Mutating a minibinder against TcrA

The starting design was a helical minibinder of 67 residues, modelled with its third helix lying against TcrA from Salinibacter ruber.

Target sequence: MGGPRLRAGLLPFLSATVMANQSPSIPPAPVLLAVSHEQARDLLADRLRRADADVQSVGNGTDARREIQEQAFGVVVAETRLPGRSGLELLRSFPTLRPPFVLLGQQGNDEEIERAFELGAADYFTLPFSPSIATARIMRVPRLVAAASGSRFVSK

Starting binder sequence: SKERAFSLLKEARELAKHPAISEKVREESLKRINELEKLTKEVEDVSDVIEEAIMISFHLPSIIRNA

In silico complex, binder last:
């Protein structure tokens, strides 16, 4: 991708330079859910939809990359180990102007966790996790990112 | 349904026997699966059992795939 990119490993967006609290009322943000395990994918999608999210589900990293390129998402939830492209490869593929990423990975892989946050992941869940807690944390991501970006979008 | 809960737990039990699963993870998983099977017999609403069984079946194959 051309042009200057957002700093990897710090924030999903550029750091704020002006403090302005103008978080608008945000409609439910679309969620991309990239999980290879069909029943877990369906379970998480159902919970997110019950929490009033618009959810697009894919089972592999190739389809996930295509969807991120073709439409805007408020958050991308991806396994670190997906068929086609890993969640880390997806995150790395969009160094600027990307949706925030939440990654799903295994316990005990501190190097992978550290790398995910260095690349700018918004969150990282270790398996196993509670679907209800995961839903709450996922749904917060687009609002937290919009709040941070809102301070930079306001010219004062 | 209880039938789905038992089916998911049976699948999870077979996954826990896989050689790539460490003895610690196997023991913990089988213990929890046994508890969930007992709970399935005792409760009317098995929704939480089904969710946990799905998450076990998500977790264990991920370990096997990454081993």
């Amino acid at each position: 991708m051309g042009g200057p990119r957002l700093r990897a490993g710090l924030l999903p967006f550029l750091s704020a330079t002006v403090m302005a609290n103008q978080s608008p009322s945000i409609p439910p943000a679309p969620v991309l859910l990239a999980v290879s395990h069909e029943q877990a994918r369906d379970l998480l999608a159902d919970r997110l939809r019950r929490a009033d999210a618009d959810v697009q589900s894919v089972g592999n990293g190739t389809d996930a990359r295509r969807e991120i390129q073709e439409q805007a998402f408020g958050v991308v939830v991806a396994e670190t180990r997906l068929p086609g492209r890993s969640g880390l490869e997806l995150l790395r593929s969009f160094p600027t102007l990307r949706p925030p990423f939440v990654l799903l990975g295994q316990q005990g892989n501190d190097e992978e966790i550290e790398r995910a946050f260095e690349l700018g992941a918004a969150d990282y869940f270790t398996l196993p996790f509670s679907p209800s807690i995961a839903t709450a944390r996922i749904m917060r991501v687009p609002r937290l990112v919009a709040a941070a970006s809102g301070s930079r979008f306001v010219s004062k | 349904s209880k039938e789905r809960a038992f089916s998911l737990l049976k699948e999870a039990r077979e996954l826990a026997k896989h050689p790539a699963i460490s003895e610690k993870v196997r023991e913990e998983s089988l213990k929890r699966i046994n508890e969930l099977e007992k709970l399935t017999k005792e409760v009317e609403d098995v929704s939480d059992v089904i969710e946990e069984a799905i998450m076990i079946s998500f977790h264990l194959p991920s370990i096997i795939r990454n081993a």

Along that helix, the binder's E51, I54 and M55 gathered around the target's L43, while binder F58 and H59 lay against the target loop containing L127. Polar links ran from binder S57 to target H37, S62 to Q106, R65 to E79, and N66 to R81. From the first helix, binder R4 formed a hydrogen bond with target Q39.

All structures and effects described here came from computer predictions, with nothing measured. Each round mutated the running best, which at first was the starting design.

In round 1, grafting H59→E onto the running best loosened its predicted grip on the target. The histidine had rested against the target's L127 and P128, and the mutant could not be placed with confidence. Both neighbours are nonpolar, so a charged carboxylate was probably a poorer partner for them than a flat ring.

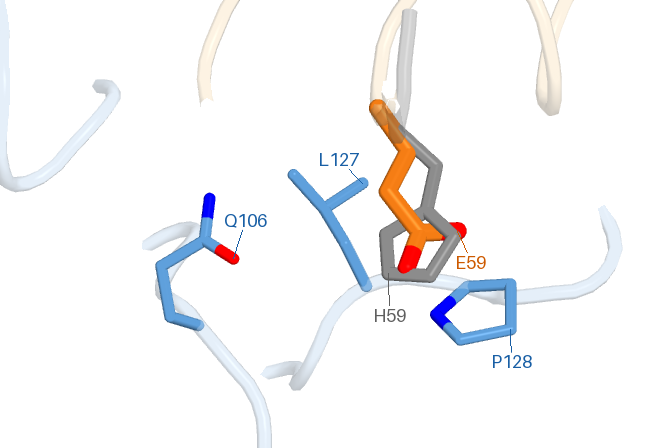
H59→E near target Q106, L127 and P128, with the old side chain in gray, the new one in orange and the target's residues in blue. Throughout, dashed lines are the polar contacts of just the one model drawn; the description keeps to bonds found in a majority of the models.

For the I54→S/N66→Y variant of round 2, binding was expected to be far weaker than the running best's. Binder I54 had packed against target Q39, A40 and L43, and binder N66 had both touched and hydrogen-bonded to target R81. No reliable arrangement emerged for the mutant, and this round alone could not apportion the loss between the two sites.

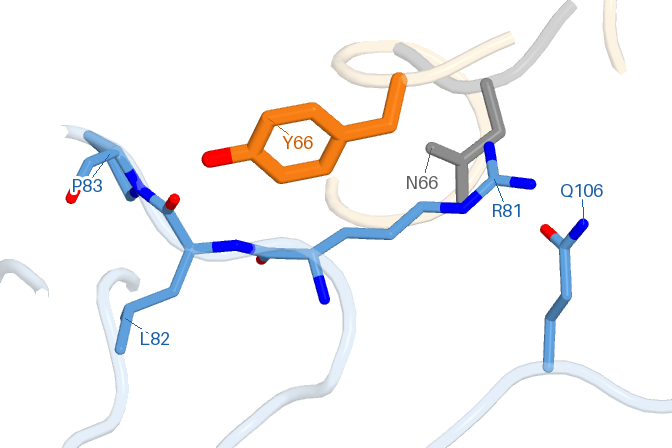
N66→Y beside target R81, L82, P83 and Q106.

Under M55→R, in round 3, predicted affinity fell steeply. The methionine had nestled among the target's L43, F129 and P131, a hydrophobic patch well suited to a flexible, uncharged chain. The arginine's position was unresolved, but burying its charge there would plausibly mean shedding water with little in return.

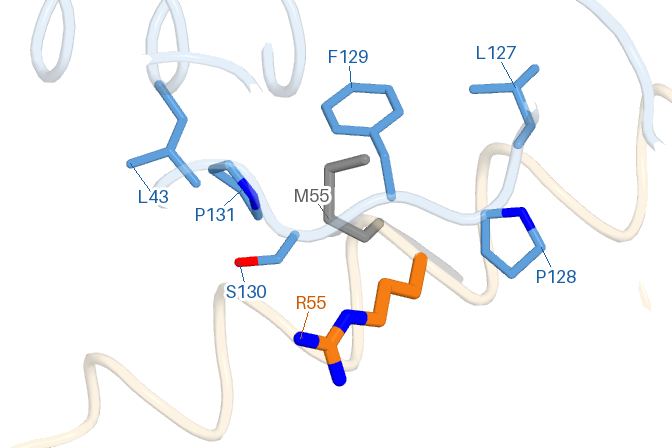
M55→R with target L43 and the stretch from L127 to P131.

Versus the running best, the E11→G variant of round 4 was predicted to bind about equally well. E11, on the binder's first helix, had only grazed target Q39, and glycine made no consistent contact. There seemed to be little at the interface to lose, and the mutation was not carried forward.

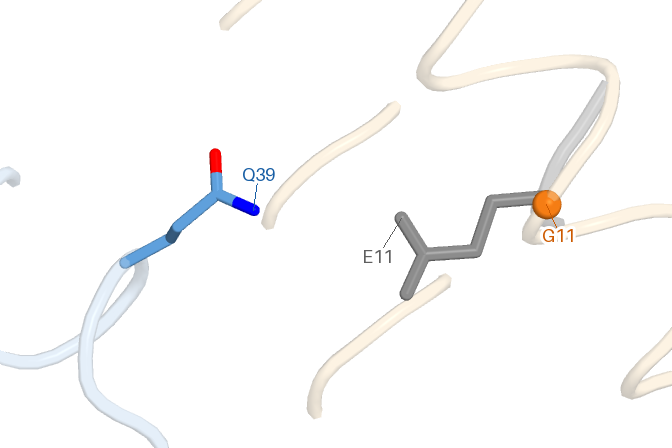
E11→G and target Q39.

Round 5 tried I54→S alone, and the direction of predicted binding was sharply downward. The model found no dependable placement, and a small, polar serine presumably could not cover target Q39, A40 and L43 as isoleucine had. This mutation was enough to produce a loss like that of round 2, leaving the effect of N66→Y unknown.

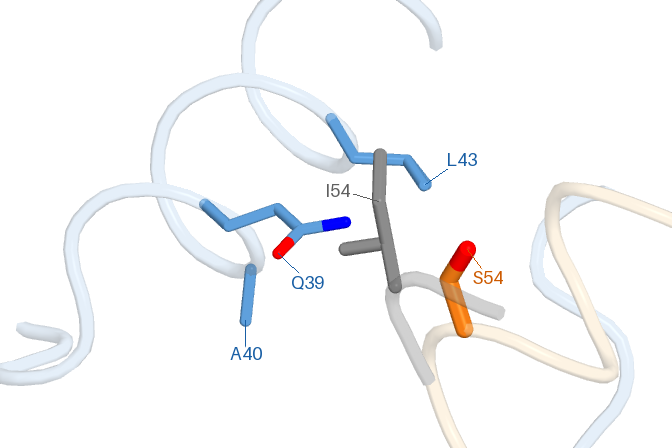
I54→S facing target Q39, A40 and L43.

The computed consequence of E51→D/I54→L, in round 6, was weakened binding. Binder E51 had leaned on target L43 and formed a salt bridge with target R47, next to the patch covered by binder I54. Aspartate keeps the charge but shortens the reach, and leucine keeps the bulk but moves the branch. Either could have disturbed the fit, though the mutant's structure was too uncertain to show which.

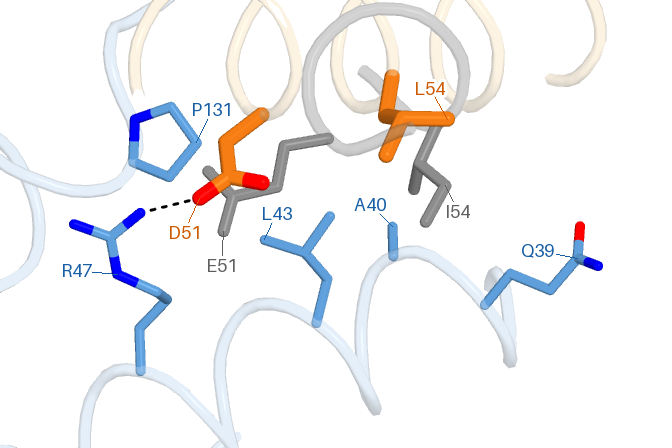
E51→D/I54→L alongside target Q39, A40, L43, R47 and P131.

Introducing F58→S in round 7 greatly loosened the binder's modelled hold. The phenylalanine had sat at the centre of the interface, among target V35, H37, A40, E79, L127 and F129. No convincing complex was found with serine, which would probably leave most of that pocket empty.

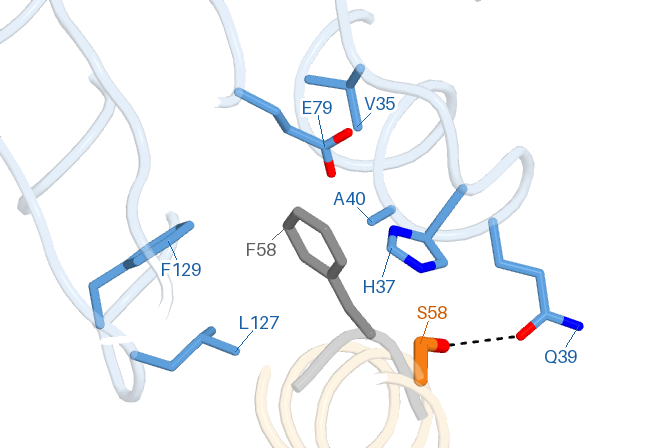
F58→S among target V35, H37, A40, E79, L127 and F129.

For E51→V/S62→T, in round 8, the expectation was much weaker binding than the running best's. Valine could not keep the salt bridge to target R47. Threonine retained a hydroxyl like the one that had bonded to target Q106, but added a methyl group. Both new residues also branch close to the backbone, which helices tend to disfavor. Without a trustworthy structure, neither could be singled out.

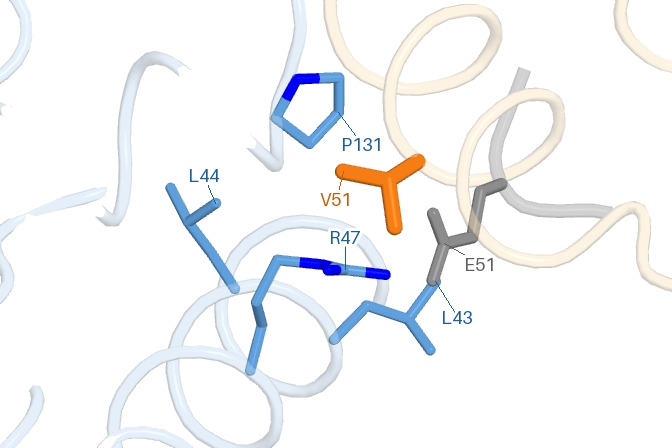
E51→V near target L43, L44, R47 and P131.

Under I63→H, in round 9, predicted affinity held roughly steady. Like the isoleucine, the histidine merely brushed target Q106. Nearby, binder S62 gained packing and a backbone hydrogen bond with that glutamine, while binder S57 lost its backbone bond to target H37 and binder N66 stopped packing against target R81. These shifts may have cancelled out, and the running best kept I63.

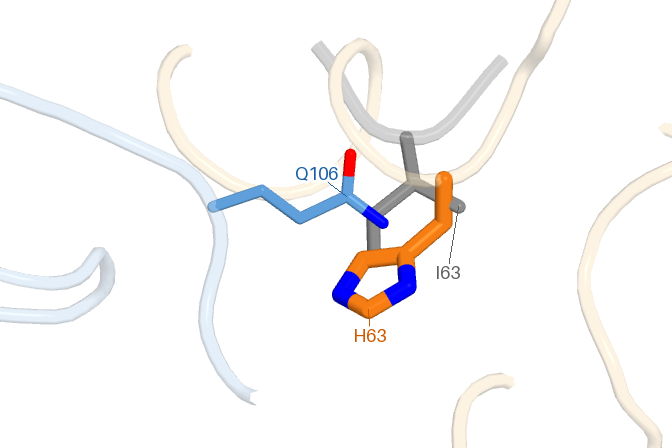
I63→H next to target Q106.

Compared with the running best, round 10's E51→K/S62→Y variant was predicted to be the weaker binder. Lysine put a positive charge where glutamate had paired with the target's positive R47, and tyrosine put a large ring where serine had bonded to target Q106. Repulsion and crowding were both plausible, but the new contacts could not be established.

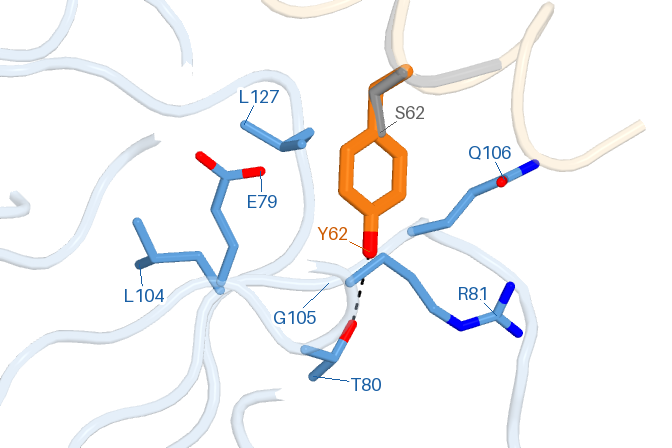
S62→Y amid target E79, R81, L104, Q106 and L127.

With F58→L in round 11, computed binding moved a long way downward. The binder no longer had a well-defined position, even though leucine preserved the hydrophobic character of the site. Taken with the serine result, this suggested that the pocket between target H37 and F129 needed the size or flat shape of phenylalanine as well as its oiliness.

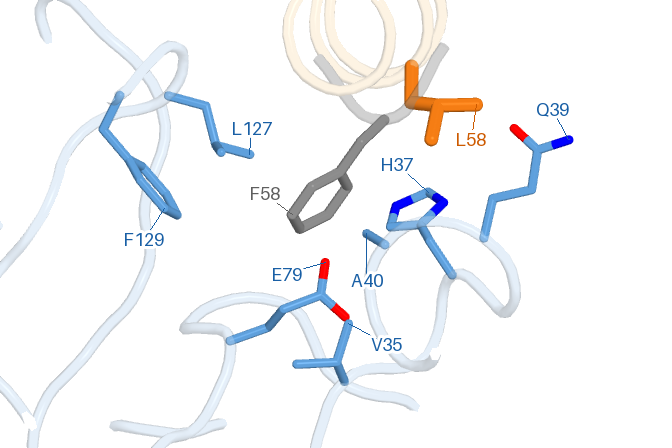
F58→L surrounded by target V35, H37, A40, E79, L127 and F129.

In round 12, the predicted consequence of S57→P/F58→W was greatly weakened binding. Binder S57 had made a backbone hydrogen bond with target H37, and proline, lacking an amide hydrogen, can distort a helix. Tryptophan kept position 58 aromatic but may have been too large for the pocket. The complex was poorly determined, and either mutation could have been responsible.

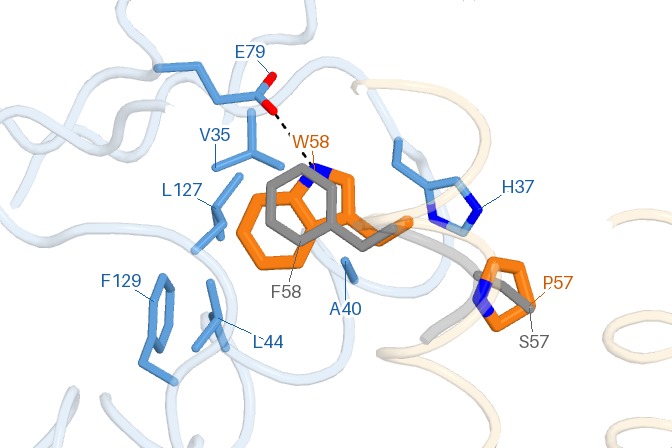
S57→P/F58→W with target V35, H37, A40, L44, E79, L127 and F129.

Grafting E51→D/S57→Q onto the running best in round 13 loosened its predicted grip. The original residues had engaged target L43, R47 and H37, but where their replacements sat remained unclear. Both variants carrying D51 had now lost ground, consistent with a shorter acid struggling to reach target R47, although neither tested it alone.

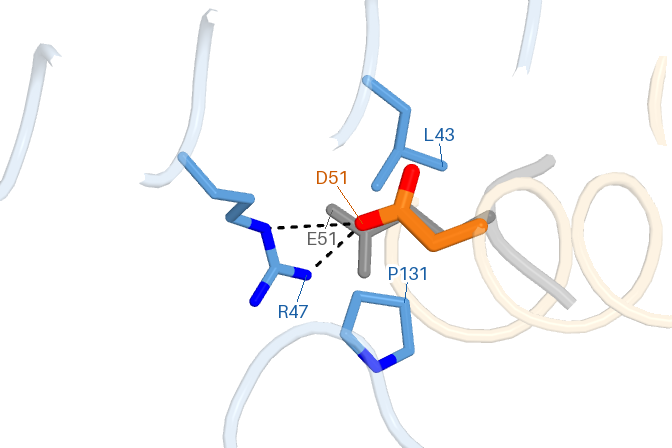
E51→D beside target L43, R47 and P131.

For the R4→F/H59→V variant of round 14, binding was expected to be weaker than the running best's. Phenylalanine could not reproduce arginine's hydrogen bond to target Q39, and valine offered less surface than histidine to target L127 and P128. Either loss might have mattered, and no firm placement was available to distinguish them.

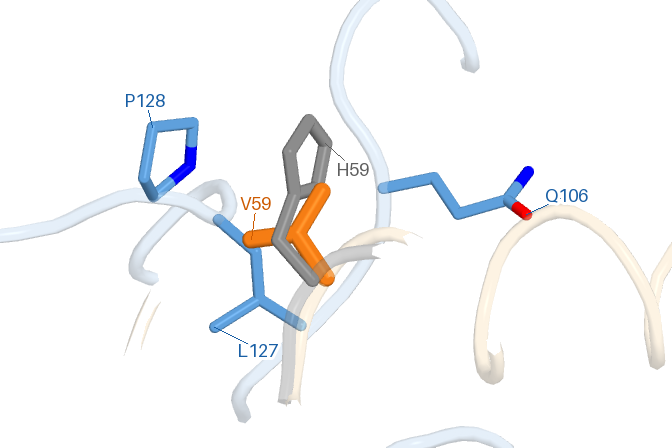
H59→V near target Q106, L127 and P128.

Under S57→T/H59→W, in round 15, predicted affinity went up. Threonine preserved the backbone hydrogen bond to target H37, and tryptophan lay against target L127 and P128 as histidine had. A broader ring may have covered that nonpolar surface better, which would fit the earlier results with glutamate and valine. The contact partners were unchanged, however, and neither mutation was tested separately. Both were carried forward in the new running best.

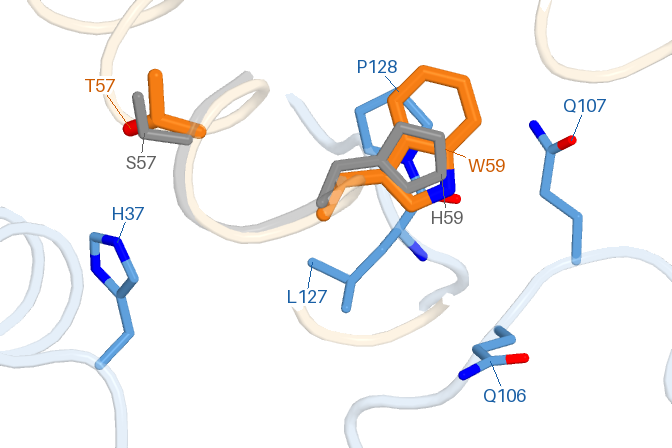
S57→T/H59→W with target H37, Q106, Q107, L127 and P128.

Versus this running best, the P61→Y variant of round 16 was predicted to be a far stronger binder. Proline had made no lasting contact with the target, whereas tyrosine packed against its H37. Binder T57 traded its backbone bond to that histidine for packing, and new hydrogen bonds joined binder W59 to target Q106 and binder S62 to target E79. The ring contact probably helped, and removing a proline may also have let the third helix settle more favorably. Y61 joined T57 and W59 in the running best.

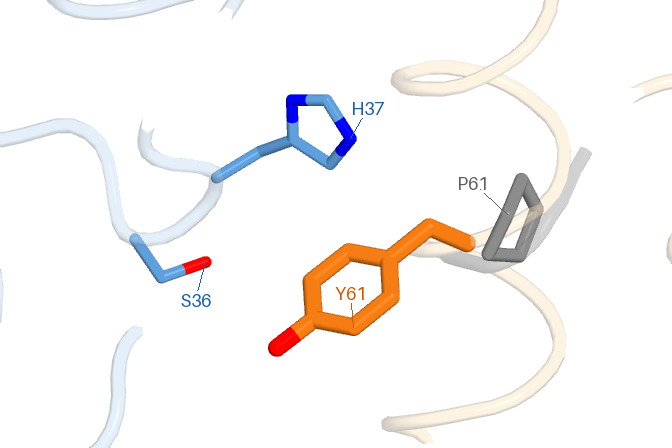
P61→Y beside target S36 and H37.

Round 17 tried F58→E, and predicted binding turned sharply downward. The mutant could not be positioned reliably. Glutamate removed the ring from a largely hydrophobic pocket and would have brought a negative charge close to the target's E79, a likely double penalty that the recent gains did not offset.

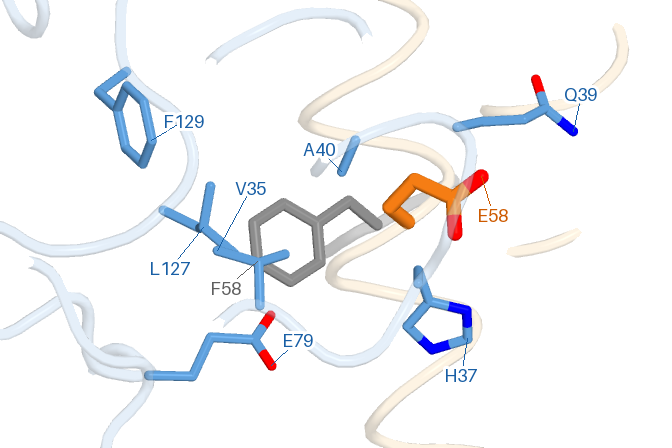
F58→E among target V35, H37, A40, E79, L127 and F129.

The modelled consequence of E11→Q/S62→H, in round 18, was weakened binding. Binder position 11 still only skimmed target Q39. Histidine gave up serine's hydrogen bond to target E79, instead bonding to Q106 and pressing against E79, Q106 and L127. Binder T57 switched from packing to hydrogen bonding with target H37, and binder R4 lost its bond to target Q39. Position 62 seemed the likelier cause, though it was not isolated, and its new contacts did not add up to a better design.

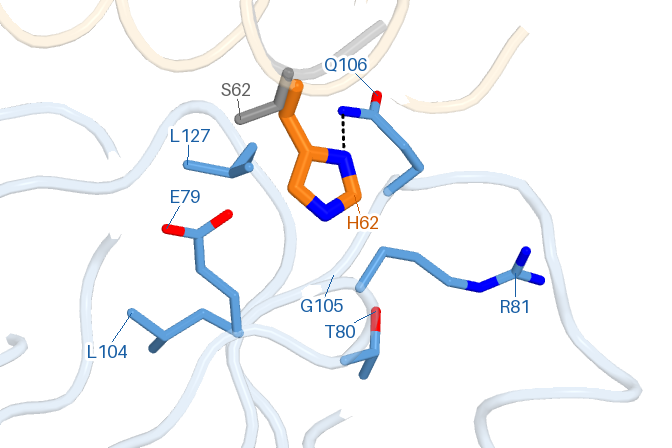
S62→H amid target E79, R81, L104, Q106 and L127.

The best design overall was that of round 16, carrying S57→T/H59→W/P61→Y. Its interface was modelled with confidence, and it was predicted to bind far better than the start.

Final binder sequence: SKERAFSLLKEARELAKHPAISEKVREESLKRINELEKLTKEVEDVSDVIEEAIMITFWLYSIIRNA

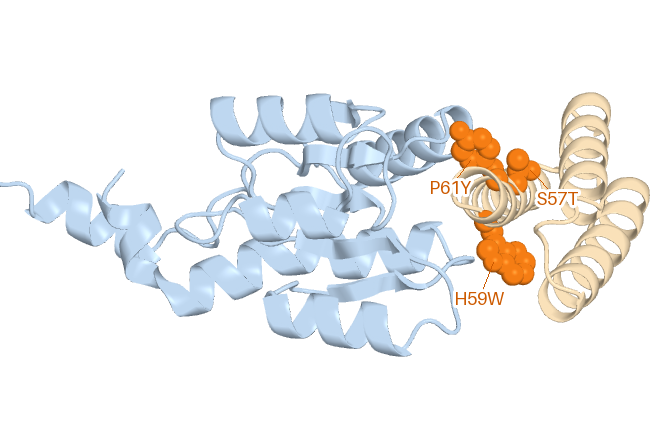
The whole final complex, with the target in pale blue, the binder in pale orange and the changed side chains T57, W59 and Y61 as orange spheres.

Against this target, the predictions favored a helix with a closely fitted hydrophobic centre: phenylalanine at binder position 58, supported by isoleucine at 54 and methionine at 55. Around it they favored aromatic rings, with tyrosine in place of proline at 61 against target H37, and tryptophan at 59 over target L127 and P128, the latter tested only together with threonine at 57. At the polar edges, the best design kept binder E51 paired with target R47, a small S62 and a positive R65 engaging target E79, and binder R4 bonded to target Q39, although their separate contributions were not established.

The predictions argued against serine at binder position 54, arginine at 55, glutamate at 59 and every replacement tried at 58, even leucine. More tentatively, since the evidence came from paired mutations, they favored keeping the full reach and negative charge of E51, avoiding proline at 57 and leaving position 62 small.